# Mutating a nanobody against a bacterial acyl carrier protein

Target, a bacterial acyl carrier protein: MNNDVFEKVQAIIVEQFEKDPQEVTRDKLLVEDLELDSLDMFDFVCALEKEYDFHFEREMGSSVGTVGDIVEQLEQHLSK

Starting nanobody: QVKLQESGGGLVQPGGSLRLSCASSVPLFSLDVVGWYRQAPGKQRELVAGIDREGRTRYADSVKGRFTISRDDAKNTVFLQMNSLTTEDTAVYYCNALRLEPRHFYGYWGQGTQVTVSS

Predicted complex (target, then binder):
Amino acid sequence: MNNDVFEKVQAIIVEQFEKDPQEVTRDKLLVEDLELDSLDMFDFVCALEKEYDFHFEREMGSSVGTVGDIVEQLEQHLSK
Amino acid sequence: QVKLQESGGGLVQPGGSLRLSCASSVPLFSLDVVGWYRQAPGKQRELVAGIDREGRTRYADSVKGRFTISRDDAKNTVFLQMNSLTTEDTAVYYCNALRLEPRHFYGYWGQGTQVTVSS
Repeated sequence: MNNDVFEKVQAIIVEQFEKDPQEVTRDKLLVEDLELDSLDMFDFVCALEKEYDFHFEREMGSSVGTVGDIVEQLEQHLSK
Repeated sequence: QVKLQESGGGLVQPGGSLRLSCASSVPLFSLDVVGWYRQAPGKQRELVAGIDREGRTRYADSVKGRFTISRDDAKNTVFLQMNSLTTEDTAVYYCNALRLEPRHFYGYWGQGTQVTVSS
């Protein structure tokens, strides 16, 4: 498993939302555990799409509740 | 399916104003955030402004004090009032929305509307 994507995502969350790096693990829920509100999620999605030059899948939704879910989707995009 | 339709773009002189509209095919209440991004030629897409269901707003630093985002739930429309425009504001402006659910989120994008600030 390549940790480059996880470490980048973790860094964005830590820096942008002032979280403790130890709190930001793959199993943490973005909304419920990391307490990102709706505008935080808006900013976060923007940061990820900018960093990796992609759009999250519309209308079907992303199965992304945790940090790890986001990382897996980004890794899938990059391997295409 | 949520559809977003932008309008109001065009050509304007520096110092001028434009008002962009983003019409939603669903009630705005069902969307957690609606906002605007922009992308200038050769640049990455950047956040401009967002507004949530409670009316809280967020702006990029480059547009604070000049742009105002607002919502009209009766019209299912979000507006971006752009004042004191400069050539640096020239870009395609995209409406974007998020719907947040437990363990899922959904992103929706409009087609974009061109704003050109030129003397």

The target site combines a largely helical stretch, where greasy Leu39, Met41, Phe42 and Val45 lie among acidic residues, with a loop running from Asp53 to Gly65. Numbering is sequential along each chain, not an antibody scheme. Every structure and binding change here is a computer prediction, not an observation. Each round mutates the template, the best design so far.

## Round 1: L100A+Y106H

Q: If I introduce L100A+Y106H, does predicted binding go down?

A: Yes, it drops. In the template's CDR3, Leu100 rests on target Ser38 and Met41, and Tyr106 on target Glu59 and Gly61. Smaller side chains may cover these poorly, but the mutant's placement is too uncertain to read, and neither mutation can be singled out. The template stays.

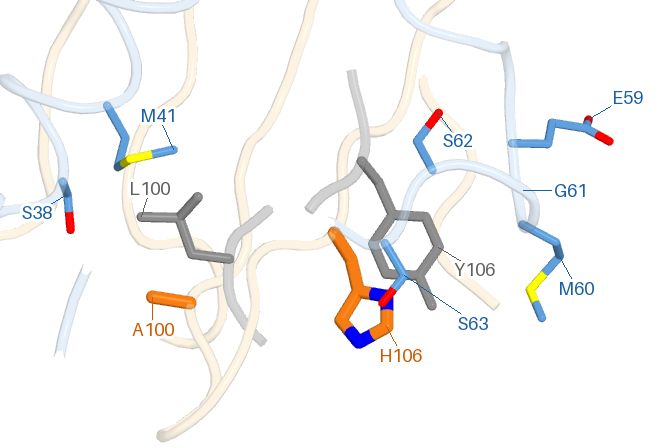
L100A+Y106H near target Ser38, Met41, Glu59 and Gly61, with old side chains gray, new ones orange and target residues blue. Only one of the repeated predictions is pictured each time, with dashes for its possible hydrogen bonds; some don't hold up in repeat predictions, and the text doesn't count them.

## Round 2: N96D

Q: Would you expect N96D to help this binder engage the target?

A: Yes, it should help. CDR3 residue 96 still touches target Phe42, though its new charge sits unfavorably near target Glu49. Framework contacts shift: binder Arg45 gains a salt bridge to target Asp53, while binder Tyr37 leaves target Phe42 and Cys46. The benefit may come from this resettling. N96D enters the template.

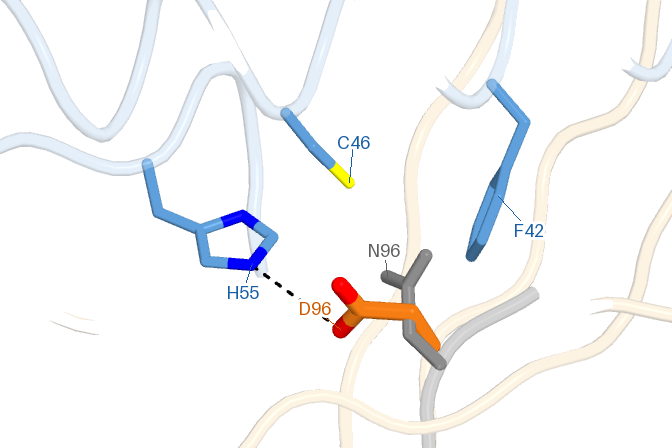
N96D with target Phe42, Cys46 and His55.

## Round 3: G107R

Q: What happens to predicted affinity when G107R is introduced?

A: It rises sharply. CDR3's Gly107 only grazed target Arg58. Arginine lays its long stem against target Val45 and Phe56 and forms a salt bridge with target Glu49, whose unfavorable pairing with binder Asp96 disappears. It seems well suited to a greasy patch with an acidic rim. G107R is kept.

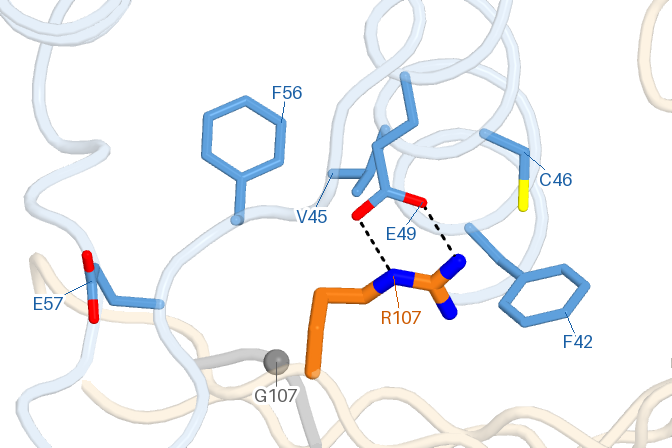
G107R with target Val45, Glu49 and Phe56.

## Round 4: D32R+D96E

Q: Does D32R+D96E help or hurt predicted binding?

A: It hurts badly. CDR1 residue 32 merely brushes target Ser38 either way. Binder Glu96 still touches target Phe42 but revives the like-charge encounter with Glu49. Binder Arg45 loses its bridge to target Asp53, and binder Phe105 leaves target Phe56. The longer acid is a plausible culprit, but is never tested alone. Both are dropped.

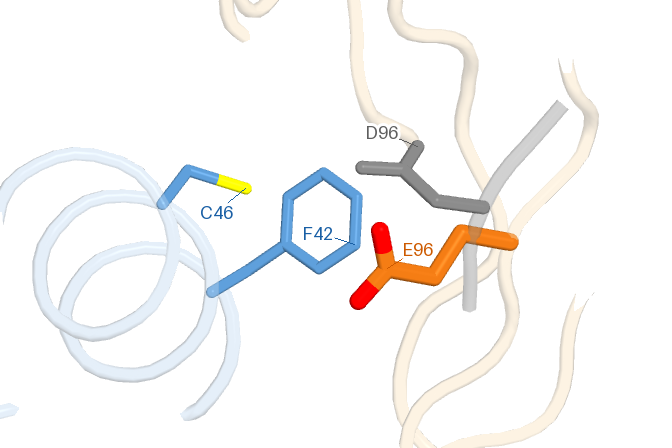
D96E with target Phe42 and Cys46.

## Round 5: D52N

Q: Does the D52N variant outperform the template in predicted binding?

A: No, they perform alike. In CDR2, asparagine keeps aspartate's contact with target Leu39 and adds a hydrogen bond to target Ser38. An exposed hydrogen bond often just replaces one to water, which may explain the tie. Asp52 stays.

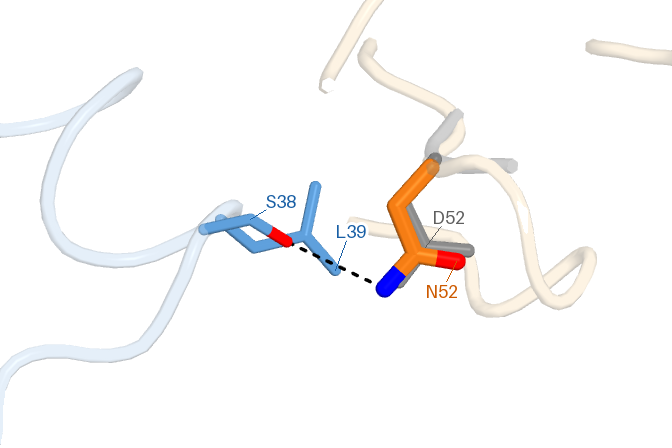
D52N with target Ser38 and Leu39.

## Round 6: L100F

Q: True or false: the L100F variant is predicted to bind less tightly than the template.

A: True, much less tightly. Phenylalanine touches target Ser38 and Met41 just as leucine does, but framework Gln44 and Arg45 lose their hold on target Lys50, and Arg45 also leaves target Glu49. Perhaps the bulky ring tilts the binder. Leu100 stays.

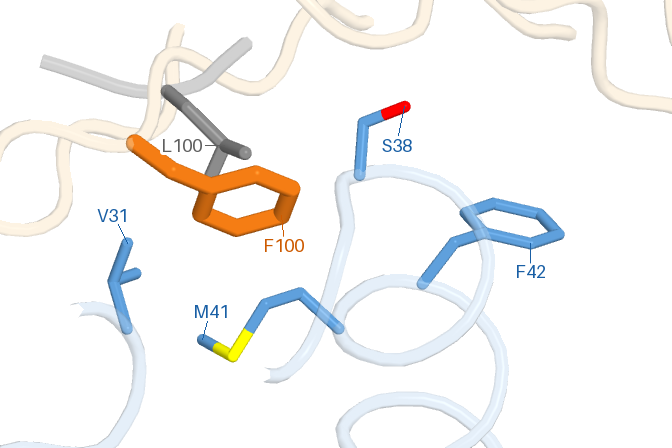
L100F with target Ser38, Met41 and Phe42.

## Round 7: G50S+Y106W

Q: If I introduce G50S+Y106W, does modelled binding go down?

A: No, it goes up. In CDR2, Ser50 settles against target Phe42, which glycine hardly reached, and binder Arg58 gains a hydrogen bond to the backbone of target Leu39. In CDR3, Trp106 keeps tyrosine's contact with target Gly61 but not Met60. This round alone cannot divide the credit. Both enter the template.

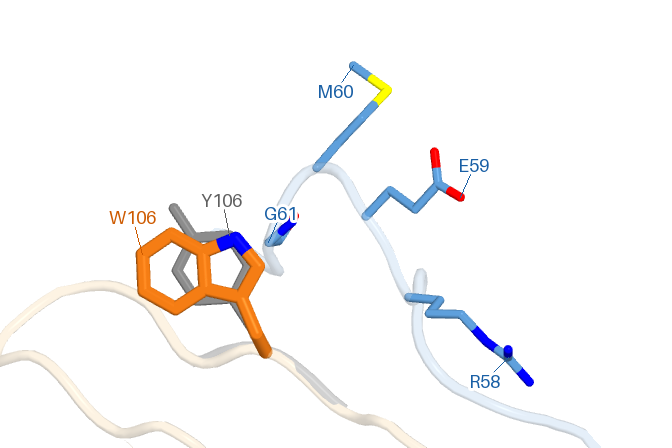
Y106W with target Glu59, Met60 and Gly61.

## Round 8: R107G

Q: Would you expect R107G to help the binder engage the target?

A: No, it should hinder engagement. Glycine gives up the bridge to target Glu49 and the snug fit against Val45 and Phe56. Binder Leu98 picks up target Val45, but binder Asp96 again faces Glu49's like charge. Arginine evidently still matters in this newer template, and it stays.

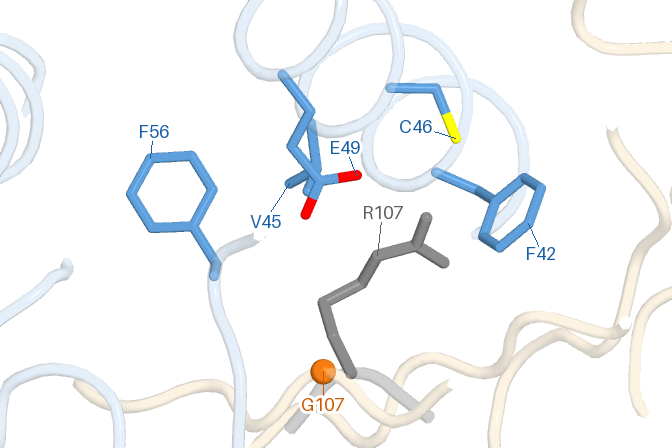
R107G with target Val45, Glu49 and Phe56.

## Round 9: R103Y

Q: What happens to computed affinity with R103Y?

A: It holds steady. This CDR3 residue forms a backbone-to-backbone hydrogen bond with target Val64, which tyrosine preserves. The side chain appears secondary. Arg103 stays.

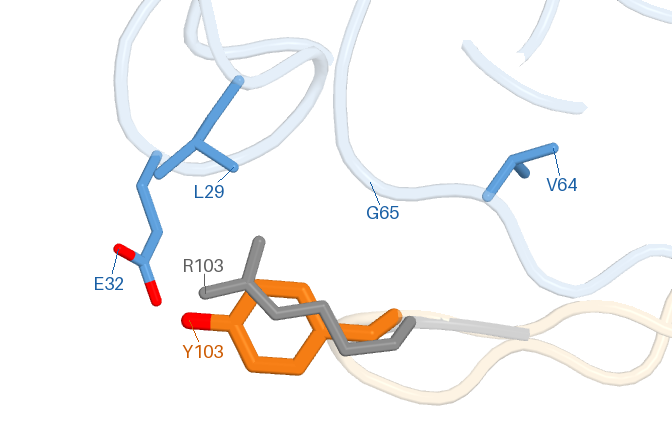
R103Y with target Leu29, Glu32 and Val64.

## Round 10: E54G

Q: Does E54G help or hurt in the model?

A: Neither. CDR2 residue 54 has no lasting target contact as glutamate or glycine, so there is probably little to lose. The template is unchanged.

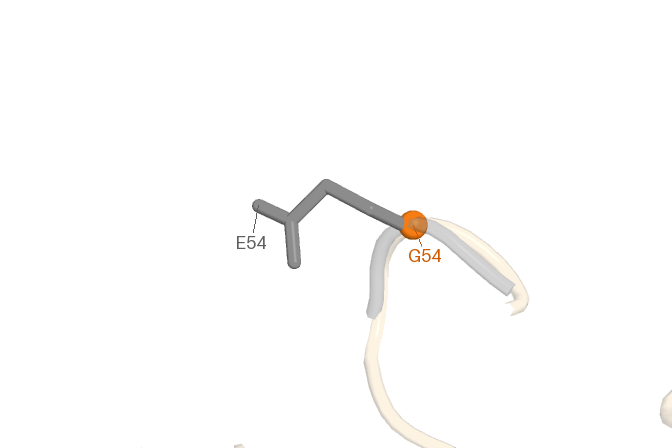
E54G, with no target residue close enough to be drawn.

## Round 11: A97Q+F105Q

Q: Does the A97Q+F105Q variant outperform the template in computed binding?

A: No, it falls far short. Both positions lie in CDR3. Residue 97 only skims target Phe42, before and after. Phe105, however, nestles among target Val45, Phe56, Val64 and Ile70 and bonds to the Ser62 backbone, whereas Gln105 holds nothing steadily. Binder Arg103's backbone bond to target Val64 also goes. Losing a hydrophobic anchor is the likeliest cause, though A97Q may contribute. Neither is kept.

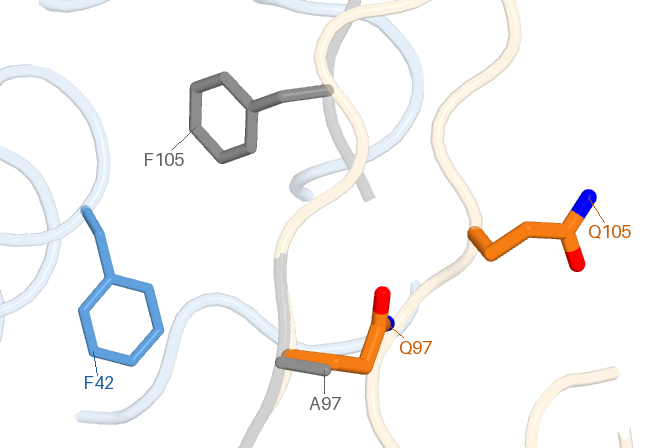
A97Q+F105Q with target Phe42, the old binder laid onto the new pose.

## Round 12: D52Q

Q: True or false: the D52Q variant is expected to bind less tightly than the template.

A: False; predicted binding is roughly equal. Glutamine retains the CDR2 contact with target Leu39, so charge here seems dispensable. A new salt bridge between binder Arg103 and target Glu32 brings no evident benefit. Asp52 remains.

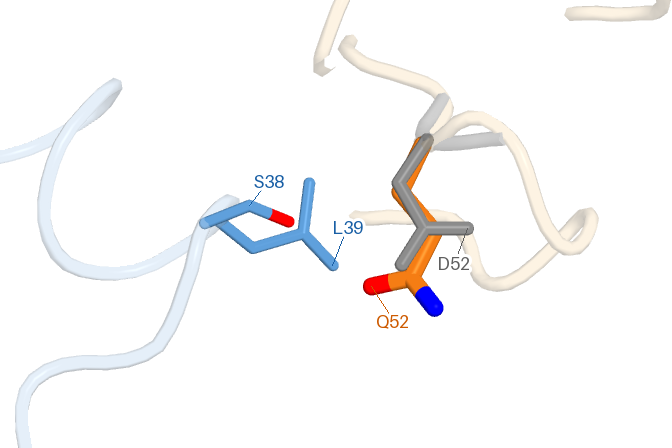
D52Q with target Ser38 and Leu39.

## Round 13: D52N

Q: If I introduce D52N into the present template, does predicted binding go down?

A: No, it holds steady. Asparagine again touches target Leu39 and hydrogen-bonds to Ser38, echoing round 5. The template keeps aspartate.

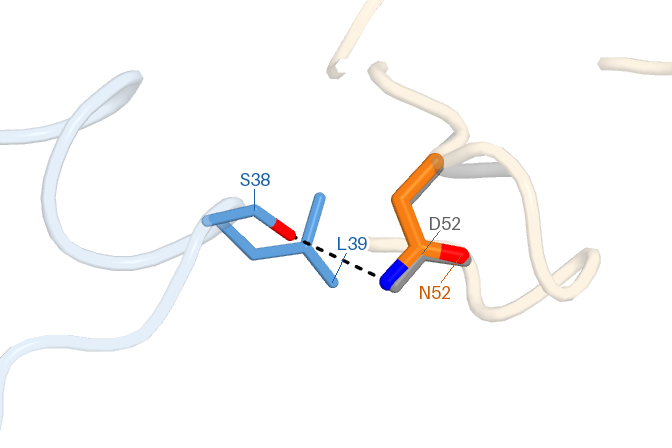
D52N with target Ser38 and Leu39.

## Round 14: Y108F

Q: Would you expect Y108F to help the binder engage the target?

A: No, modelled engagement seems unaffected. With or without its hydroxyl, this CDR3 ring only grazes target Arg58, suggesting the hydroxyl does little. Tyr108 stays.

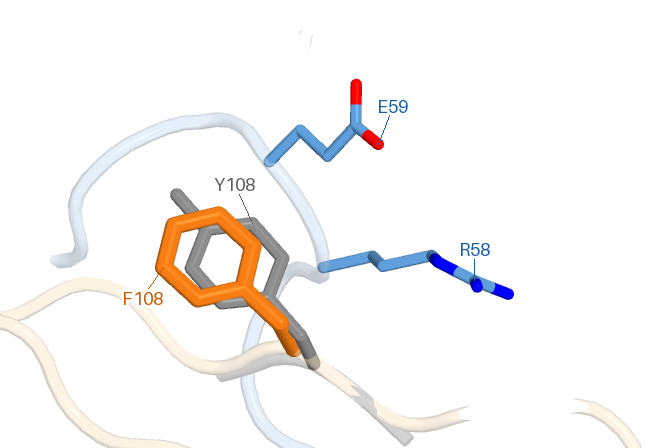
Y108F with target Arg58 and Glu59.

## Round 15: E101I+H104G

Q: What happens to predicted affinity when E101I+H104G is introduced?

A: It stays about level. In CDR3, Glu101 had no stable contact, and isoleucine just brushes target Ser62. Gly104 largely gives up histidine's contacts with target Ser62 and Ser63. Meanwhile binder Arg103 and Phe105 gain backbone bonds to target Ser63 and Gly61, respectively, and binder Trp106 leaves Gly61. Gains and losses may cancel. Neither mutation is kept.

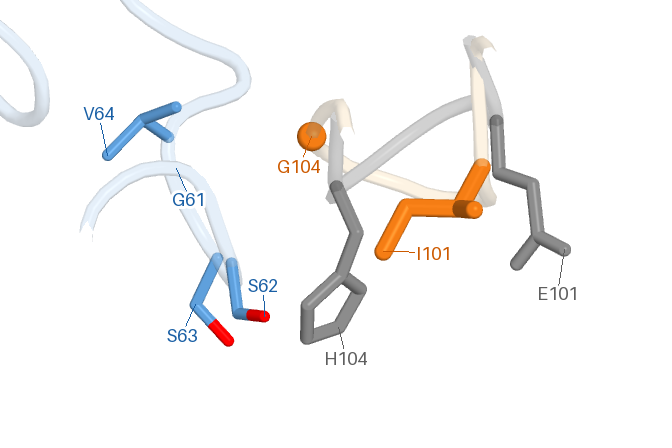
E101I+H104G with target Gly61, Ser62, Ser63 and Val64.

## Round 16: S50G

Q: Does S50G help or hurt computed binding?

A: It hurts. Glycine loosens the CDR2 contact with target Phe42, and binder Arg58 loses its bond to the target's Leu39 backbone. This reverses round 7's gains with Trp106 still present, so serine contributes in its own right, perhaps by filling a small gap. Ser50 stays.

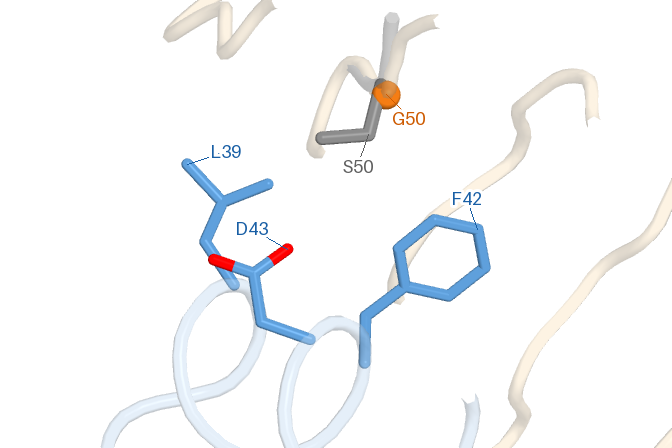
S50G with target Leu39, Phe42 and Asp43.

## What the target wants

The best design carries G50S+N96D+Y106W+G107R and is predicted to bind far better than the start, with a confidently modelled interface.

Final nanobody: QVKLQESGGGLVQPGGSLRLSCASSVPLFSLDVVGWYRQAPGKQRELVASIDREGRTRYADSVKGRFTISRDDAKNTVFLQMNSLTTEDTAVYYCDALRLEPRHFWRYWGQGTQVTVSS

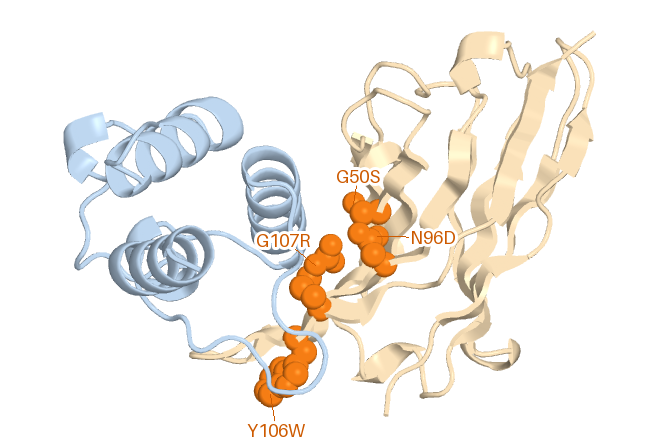
The final complex, target pale blue and binder pale orange, with side chains that differ from the start as orange spheres.

The predictions favor covering the target's greasy surface while pairing its acids with arginines. Binder position 107 wants a long, positive side chain spanning target Val45, Phe56 and Glu49. Binder Phe105 appears to be the hydrophobic anchor beside it. Around target Phe42, the binder does better with Ser50 than glycine and with Asp96 than asparagine; against target Met41, Leu100 beats phenylalanine.

Binder Arg45, Arg56 and Arg58 bridge to target aspartates, though none is tested by mutation, and Trp106's own contribution remains unresolved. Binder positions 52, 54, 103 and 108 tolerate the changes tried, as do 101 and 104 together.

The predictions argue against glycine at binder positions 50 and 107 and a bulky ring at 100. Less certainly, since each comes paired with another mutation, they disfavor glutamate at 96, alanine at 100 and glutamine at 105.